# Shaping a minibinder for the copper chaperone CopZ

The target is CopZ from Gracilimonas: MKTLTKTILRSDELNCPSCVNNIESNLNSMEGIEKATVKFNSGKIEVDHNPELVTEDDLLAAVQQSGYSATVSPF

The starting binder has 76 residues: SRELERAALEFARKTRNVTGSKRIAERNFRSLMDIFESSKSKDEMRERVLEIYEDFDDEPRVTKAYKRLMEAIDNN

Here is the predicted structure of the unmutated complex.
């Protein structure tokens, strides 16, 4: 049975709407991510992923590689 | 107007509560005030405010403040 987990990251460093496209494209290209959505005005990054393929630390690293600080958030 | 500004402050305060970020709240308040100063119609204001709110539509406290903000736009 394939398990999907929703992980929420938050960044308060998103400076423009183009940040959204960059982060979403980078995340959605990764194997193990079902869907990644970035919400510019809340700084919320929602990721549906298989935790056996992509961990929370992998998600944080990917966002940081795109140039933005992020933390794991409960909402 | 004072009603609009008060509603925008309440909306921003709720975004701070939900996100844990003073920076996000300050940016949202500034964005709302810019919308009020630059929009050419109430319809434009509503559309631009909705774009901000849509990023928070899962958060009941923000939804309540959004509805009050839309009422304030209608009244002013």
């Amino acid at each position: 049975m394939k398990t999907l987990t929703k992980t929420i990251l938050r960044s308060d460093e998103l400076n423009c709407p183009s940040c959204v496209n960059n982060i979403e494209s980078n995340l959605n290209s990764m194997e193990g991510i079902e869907k990644a959505t970035v919400k510019f005005n809340s700084g919320k990054i929602e990721v549906d992923h298989n935790p056996e393929l992509v961990t929370e630390d992998d998600l944080l690293a990917a966002v940081q590689q795109s140039g933005y600080s992020a933390t794991v958030s409960p909402f | 107007s004072r009603e609009l500004e008060r509603a925008a402050l309440e909306f921003a305060r709720k975004t701070r509560n939900v996100t844990g970020s003073k920076r996000i709240a300050e940016r949202n308040f500034r964005s709302l005030m810019d919308i009020f100063e630059s929009s050419k119609s109430k319809d434009e204001m509503r559309e631009r405010v909705l774009e901000i709110y849509e990023d928070f539509d899962d958060e009941p406290r923000v939804t309540k403040a959004y509805k009050r903000l839309m009422e304030a736009i209608d009244n002013n």

The site centers on two target loops, one carrying Asp12 and Leu14, the other Phe40, Asn41 and Ser42. Around them lie the strand residues Arg10, Lys39, Lys44 and Glu46, and Phe75 at the end of the target chain. The binder approaches with three helices and their adjoining loops.

All structures and binding effects here are inferred by computation, not observed in experiments. Each variant is made from, and compared with, the best design so far, called the template.

## Variant 1

Is the binder weaker or stronger with I24P+I52Q+D55G? Much weaker, by prediction, and no reliable binding pose emerges.

In the template, binder Ile24 rests against target Asp12 and binder Ile52 against target Asn41, while Asp55 on helix 3 hydrogen-bonds to target Phe40, Asn41 and Ser42. Glycine removes that carboxylate, and both glycine and proline can unsettle helices. Any of the substitutions could contribute.

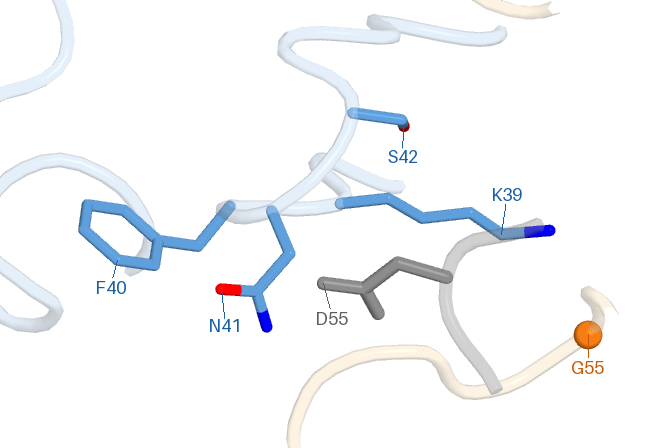
D55G near target Lys39, Phe40, Asn41 and Ser42, with the variant laid onto the template's pose (old side chain gray, new orange, target residues blue). The close-ups each come from a single predicted structure, whose polar contacts are dashed; the text counts only contacts that most of the models share.

## Variant 2

What is your call on T19W: keep, cut, or indifferent? Cut; predicted binding worsens.

Thr19, on binder helix 1, lies against target Arg10. Tryptophan preserves that contact and also reaches target Asp12, while binder Arg27 gains a hydrogen bond to the backbone of target Asn41. These added contacts do not explain the decline.

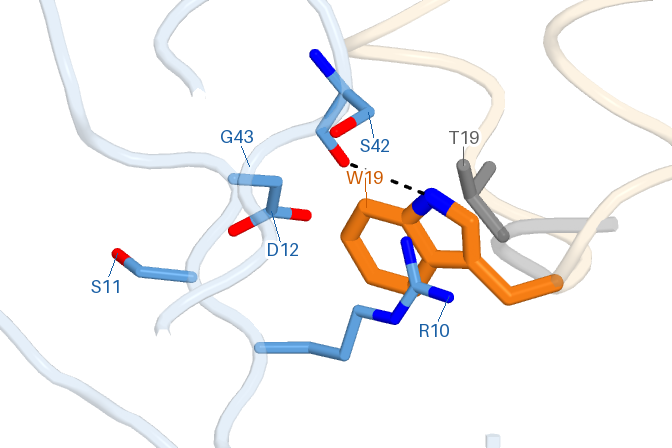
T19W beside target Arg10, Asp12 and Ser42.

## Variant 3

What happens to affinity when S21E is introduced? Predicted affinity falls.

Ser21, in the loop between the binder's first two helices, hydrogen-bonds to target Asp12. With glutamate there, the binder cannot be placed with confidence. A likely reason is repulsion between the new carboxylate and the target's aspartate.

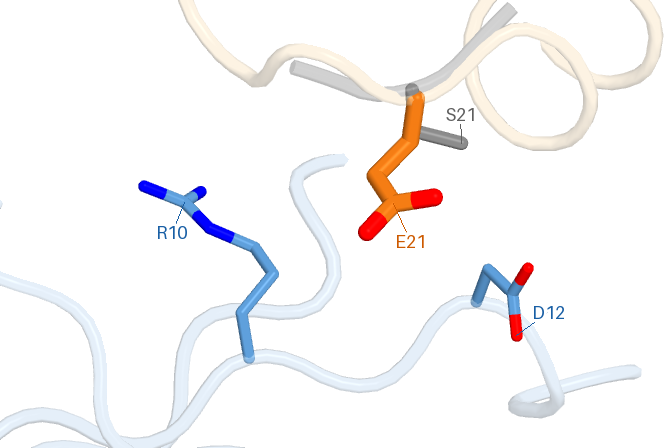
S21E with target Arg10 and Asp12.

## Variant 4

Weaker or stronger: the binder with T19Y+I52S+F56S? It is predicted to be far weaker, and its position on the target becomes uncertain.

Binder Ile52 and Phe56 both lean on target Asn41, the phenylalanine also covering target Ser42. Small, polar serines probably leave this loop unsupported and may loosen helix 3. Their effect cannot be separated from that of placing tyrosine near target Arg10.

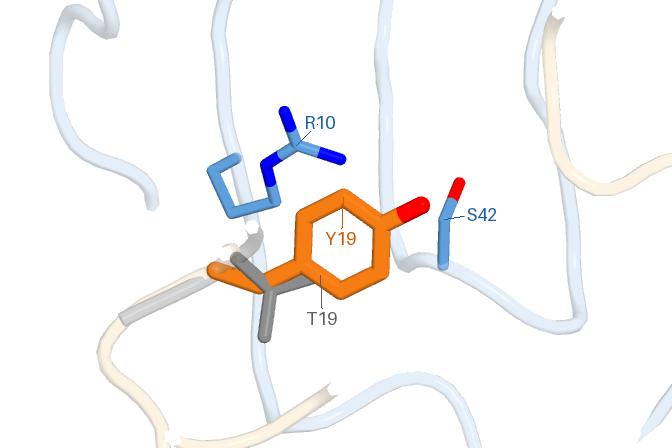
T19Y near target Arg10 and Ser42.

## Variant 5

Would you keep R2N+T15V+I24L, cut it, or be indifferent? Keep; computed binding improves, and this becomes the template.

On binder helix 2, Ile24 touches target Asp12, whereas leucine, branching farther from the backbone, also reaches target Ser42. Positions 2 and 15 on helix 1 make no lasting target contact before or after. Leucine's fit is a plausible explanation, though effects within the binder's fold may contribute.

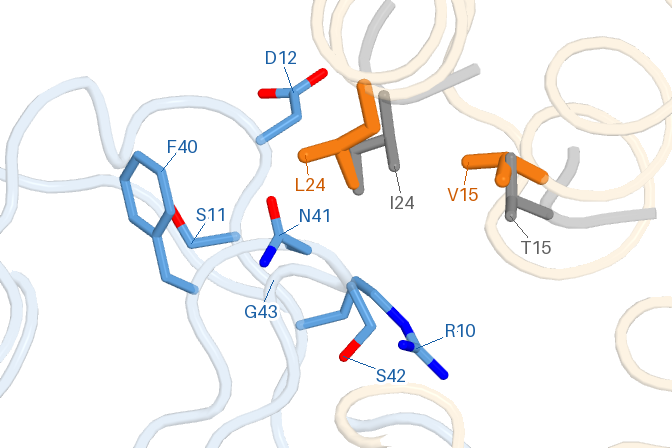
I24L+T15V, with target residues including Asp12, Asn41 and Ser42.

## Variant 6

How does affinity respond to T19L+R23K+E59K? It drops in the prediction.

Binder Leu19 trades target Arg10 for Ser42 and Phe75. On helix 2, Lys23 still touches target Asp12 but lacks arginine's salt bridge and hydrogen bond, and binder loop residue 59 no longer grazes target Phe75. Binder Arg27 also stops packing against target Phe40, and binder Asp57 loses its salt bridge to target Lys39. These scattered losses may add up.

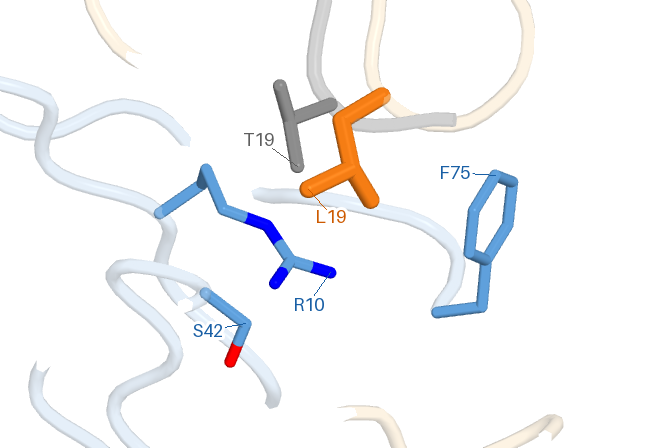
T19L among target Arg10, Ser42 and Phe75.

## Variant 7

Does R23G+N28F+E59R make the binder weaker or stronger? Far weaker, as modelled, with no dependable pose.

Glycine removes the binder side chain paired with target Asp12. Phenylalanine cannot reproduce the hydrogen bond from Asn28, on helix 2, to the backbone of target Asn41, and its ring may crowd that loop. Binder Arg59 meanwhile reverses a charge near target Phe75, so the blame is hard to assign.

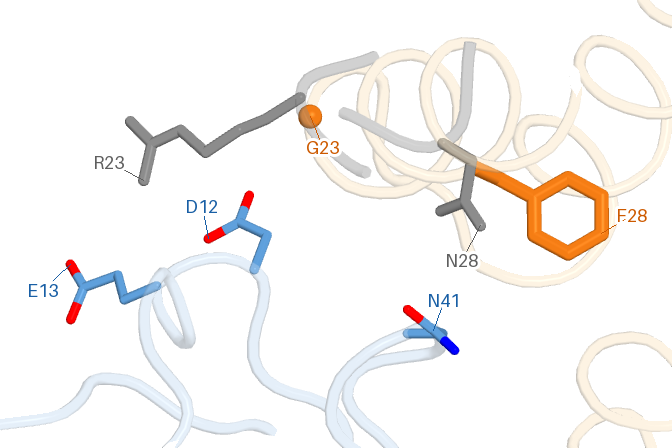
R23G+N28F with target Asp12, Glu13 and Asn41.

## Variant 8

Keep, cut, or indifferent on R27S+F56M+D57T? Cut; predicted binding worsens sharply, and the complex has no clear arrangement.

In the template, Arg27 reaches from helix 2 to hydrogen-bond with the backbones of target Leu14 and Phe40. Serine is probably too short for this. The variant also gives up the aromatic ring against target Asn41 and Ser42, and the binder loop charge that pairs with target Lys39 and Lys44.

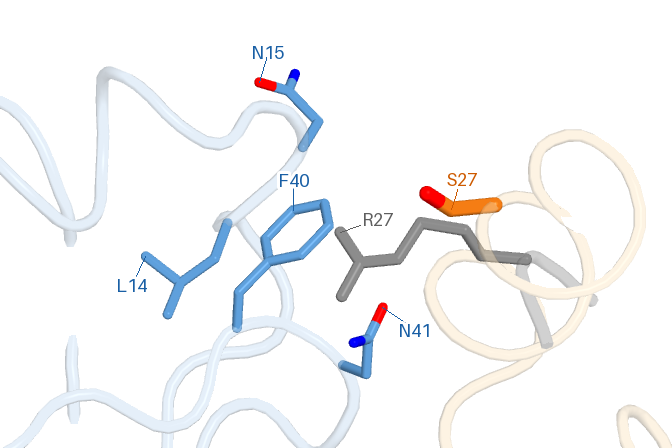
R27S facing target Leu14, Asn15, Phe40 and Asn41.

## Variant 9

Where does affinity go with R23I+R27K+E51I? It is predicted to hold about steady, so the template stays.

Binder Lys27, long and positive like arginine, retains the hydrogen bonds to target Leu14 and Phe40. Binder Ile23 touches target Asp12 without the former polar bonds, suggesting that these are dispensable, although a new contact between binder Leu24 and target Arg10 may compensate. Position 51 on helix 3 only skims target Asn41 either way.

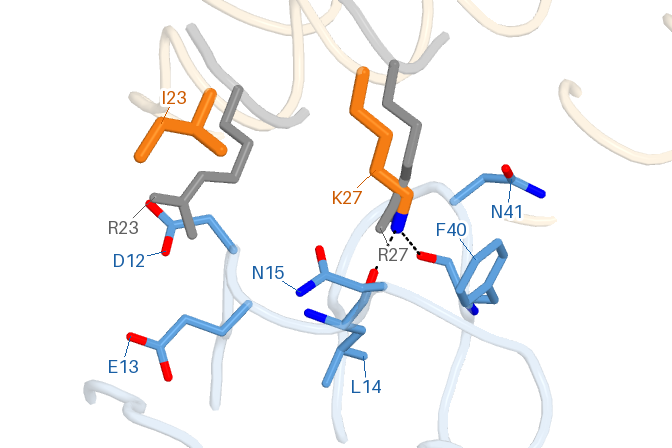
R23I+R27K near target Asp12, Leu14 and Phe40.

## Variant 10

Weaker or stronger with F56H? Weaker, according to the prediction.

Binder His56 stays against target Ser42 but exchanges packing on target Asn41 for a hydrogen bond to its backbone. Salt bridges from the nearby binder loop rearrange, and binder Arg23 loses its hydrogen bond to the backbone of target Asp12. Since this substitution comes alone, it suggests that phenylalanine's nonpolar cover is worth more here than an added polar bond.

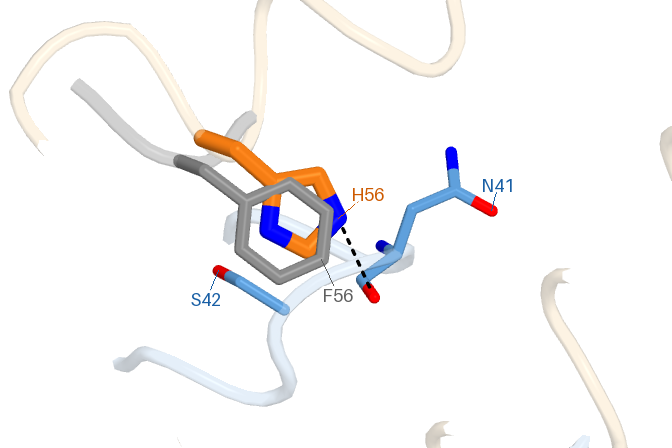
F56H beside target Asn41 and Ser42.

## Variant 11

Is S21L one to keep, to cut, or neither? Keep; modelled binding improves, and Leu21 joins the template.

Serine's hydrogen bond to target Asp12 gives way to leucine packing along target Arg10, Ser11 and Asp12. Binder Arg23 loses its side-chain bonds to that aspartate, and binder Thr19 eases off target Arg10. However, the backbones of binder Lys22, Arg23 and Leu24 now hydrogen-bond to target Asp12. A helix's first turn has free NH groups well suited to a carboxylate, and leucine appears to help seat helix 2 accordingly.

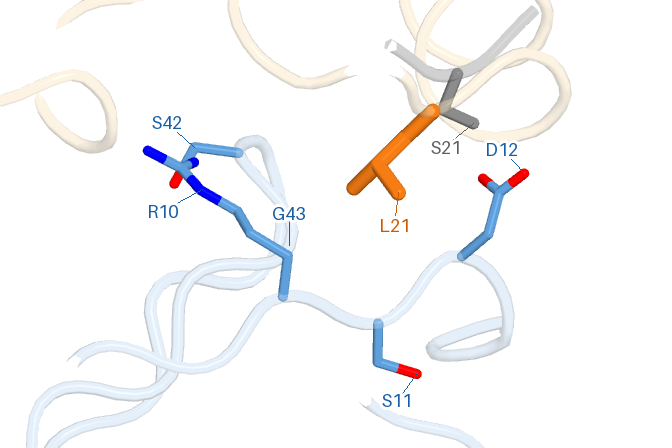
S21L alongside target Arg10, Ser11 and Asp12.

## Variant 12

What does V18E+T19W+R23N do to affinity? Predicted affinity rises greatly, and all three substitutions carry forward.

Where binder Thr19 only brushes the target, Trp19 lies against target Arg10 and Phe75 and hydrogen-bonds to the latter's backbone. Binder Glu18 largely gives up valine's contact with that phenylalanine, while binder Asn23 preserves the contacts with target Asp12.

Tryptophan's broad ring suits arginine and aromatic neighbors, yet T19W alone is unfavorable in variant 2. The changed surroundings at binder positions 18, 21 and 23 may be what lets it fit now.

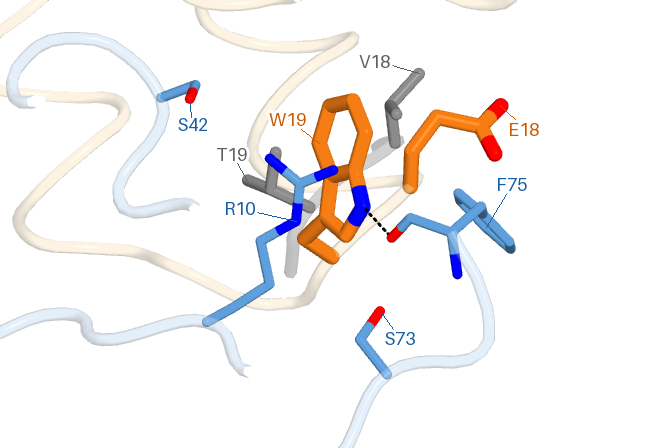
V18E+T19W with target Arg10, Ser42, Ser73 and Phe75.

## Variant 13

Is a binder carrying E18R+L21G+L24F weaker or stronger? It is computed to be much weaker and finds no convincing pose.

Glycine strips away binder Leu21's packing against target Arg10 and Asp12 and probably loosens the loop. Phenylalanine adds bulk where binder Leu24 meets target Ser42, and arginine reverses a charge near target Phe75. Together these may unseat the start of helix 2.

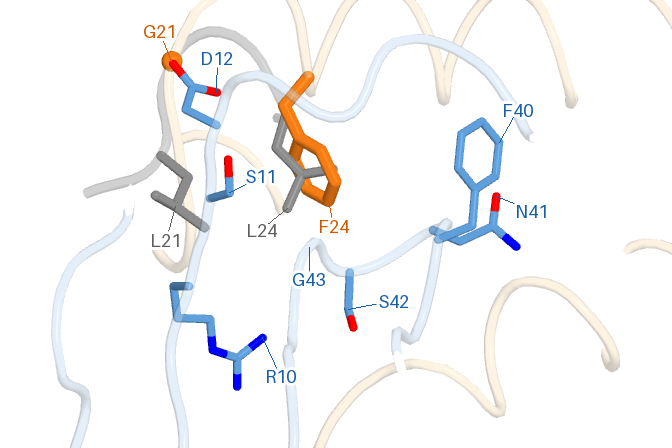
L21G+L24F near target Arg10, Asp12 and Ser42.

## Variant 14

What is the call on R27D+E51N+D55T? Cut; expected binding is far worse, with no trustworthy placement on the target.

Aspartate cannot donate the hydrogen bonds that binder Arg27 makes to the backbones of target Leu14 and Phe40. Threonine is also unlikely to reproduce binder Asp55's network around target Asn41. Both are likelier causes than the change at binder Glu51, which hardly meets the target.

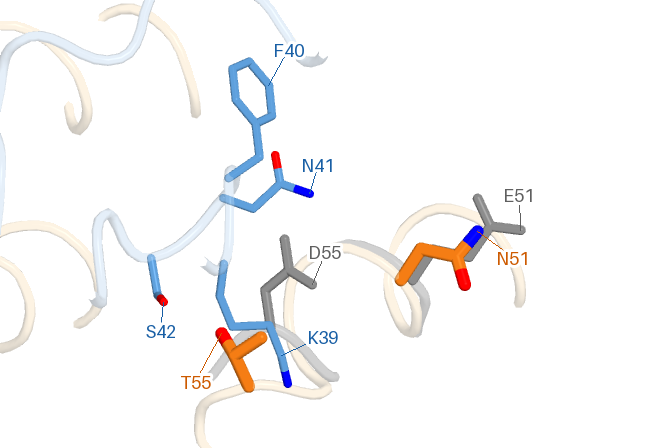
E51N+D55T, laid onto the template's pose, with target Lys39, Phe40, Asn41 and Ser42.

## Variant 15

What happens to affinity with I52P? Computed affinity falls steeply, and the pose becomes unreliable.

Binder Ile52 sits within helix 3, against target Asn41. Proline lacks the backbone NH that a helix needs, so it probably distorts the segment that also presents binder Asp55 and Phe56.

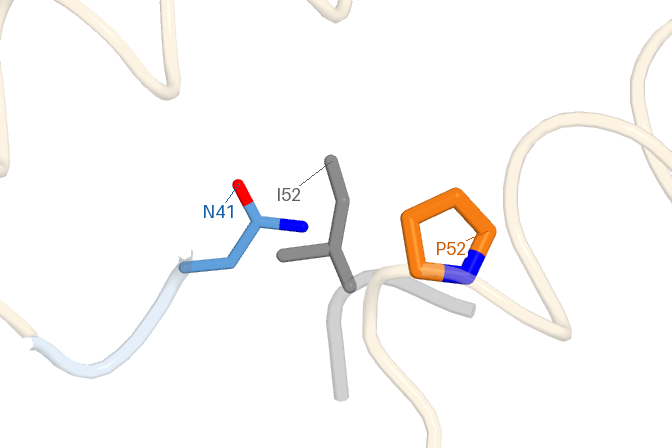
I52P next to target Asn41.

## Variant 16

Weaker or stronger: the binder with W19T+L21S+R61I? Far weaker, the prediction says.

Binder Thr19 touches target Arg10 but not Phe75, and replacing binder loop residue Arg61 removes further packing on that phenylalanine. Binder Ser21 regains its hydrogen bond to target Asp12, but the backbone bonds from helix 2 disappear. Undoing the contacts gained in variants 11 and 12 plausibly explains the drop.

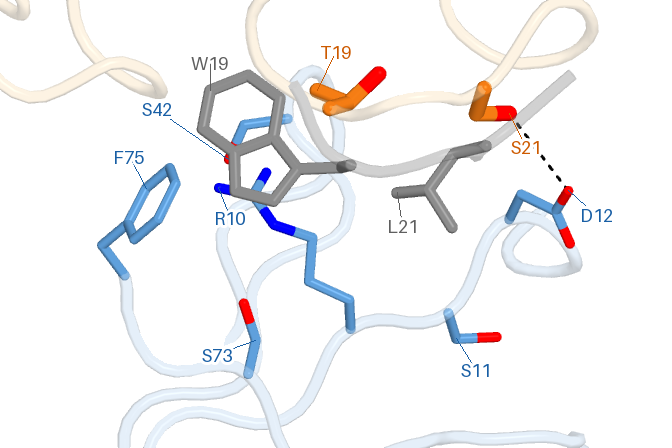
W19T+L21S with target Arg10, Asp12 and Phe75.

## Variant 17

Keep, cut, or indifferent on N23R+L24Q+E59I? Cut; modelled binding worsens greatly.

Binder positions 23 and 24 retain their backbone bonds to target Asp12, but polar Gln24 loses leucine's packing on target Ser42. Binder Ile59 makes no steady contact, and in the same loop Arg61 leaves target Phe75 and Asp58 replaces Asp57 opposite target Lys44. Earlier templates accommodate Arg23, so lost packing seems the likelier cause, though nothing isolates it.

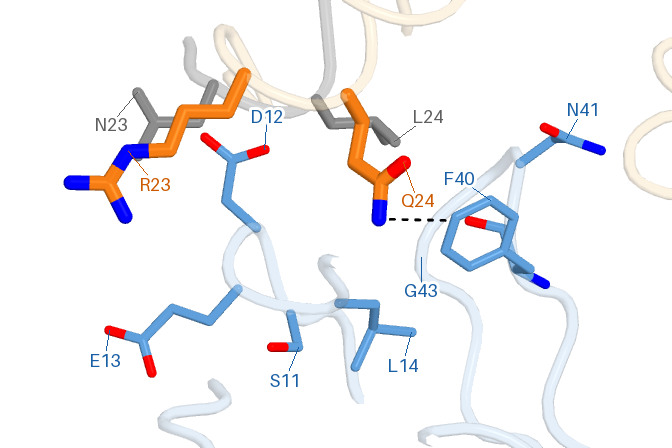
N23R+L24Q near target Asp12, Leu14 and Asn41.

## Variant 18

How does affinity change with E51L+D55E+E59N? It is predicted to fall a long way.

Binder Glu55 keeps most of aspartate's contacts, but a hydrogen bond shifts from the backbone of target Phe40 to that of Ser42. Binder Asp57 also loses its salt bridge to target Lys39. Binder positions 51 and 59 have little target contact before or after, so glutamate's extra length is the leading suspect.

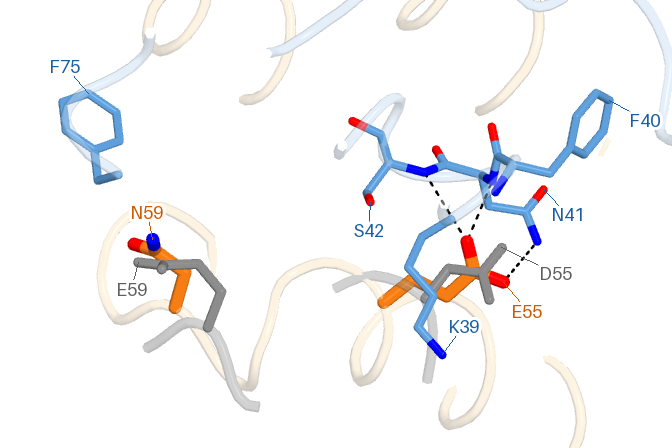
D55E+E59N with target Lys39, Phe40, Asn41, Ser42 and Phe75.

## Variant 19

Does L21G+L24F+D57E leave the binder weaker or stronger? Much weaker, as computed.

Binder Phe24 spreads across both central target loops but loses the backbone bond to target Asp12, as does binder Lys22. Binder Gly21 scarcely reaches the target, Glu57 lacks the salt bridges to target Lys39 and Lys44, and binder Trp19 parts from target Phe75. Broader contact at one position apparently cannot repay these losses.

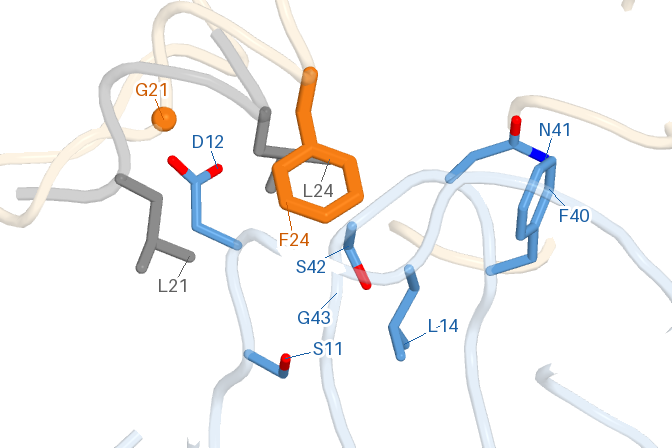
L21G+L24F among target Asp12, Leu14, Ser42 and Gly43.

## The overall best design

Variant 12 is the best design, with predicted binding far better than the start and a confidently modelled interface. It carries R2N+T15V+V18E+T19W+S21L+R23N+I24L.

Its sequence is: SNELERAALEFARKVRNEWGLKNLAERNFRSLMDIFESSKSKDEMRERVLEIYEDFDDEPRVTKAYKRLMEAIDNN

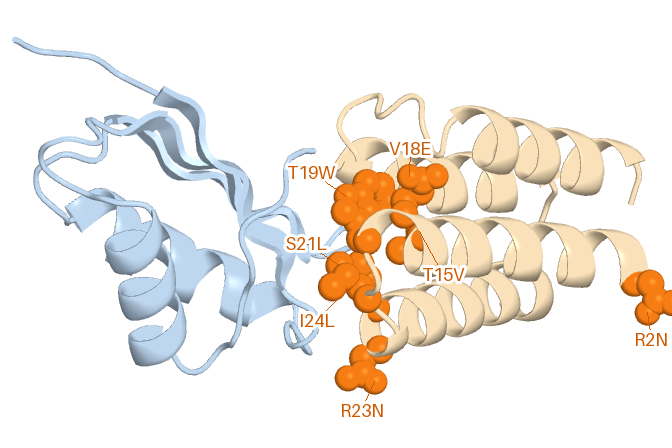
The final complex, with the target pale blue, the binder pale orange and side chains that differ from the start as orange spheres.

## What CopZ wants from a binder

Around target Asp12, the predictions favor backbone hydrogen bonds from binder residues 22 to 24, supported by leucine at 21 and probably at 24. Position 23 seems more tolerant. In that setting, and alongside Glu18 and Asn23, they favor binder Trp19 against target Arg10 and Phe75, with binder Arg61 also touching the phenylalanine.

Along the target's Phe40 to Ser42 loop, they favor a long, positive hydrogen-bond donor at binder position 27, short polar side chains as in Asn28 and Asp55, and nonpolar packing from Ile52 and Phe56. Binder Asp57 complements target Lys39 and Lys44. Several of these preferences rest only on combined substitutions.

Single substitutions argue against an acid at binder position 21, proline at 52 and histidine at 56. Less directly, the predictions also discourage glycine at 21, phenylalanine or glutamine at 24, a short or acidic side chain at 27, and lengthening Asp55 or Asp57.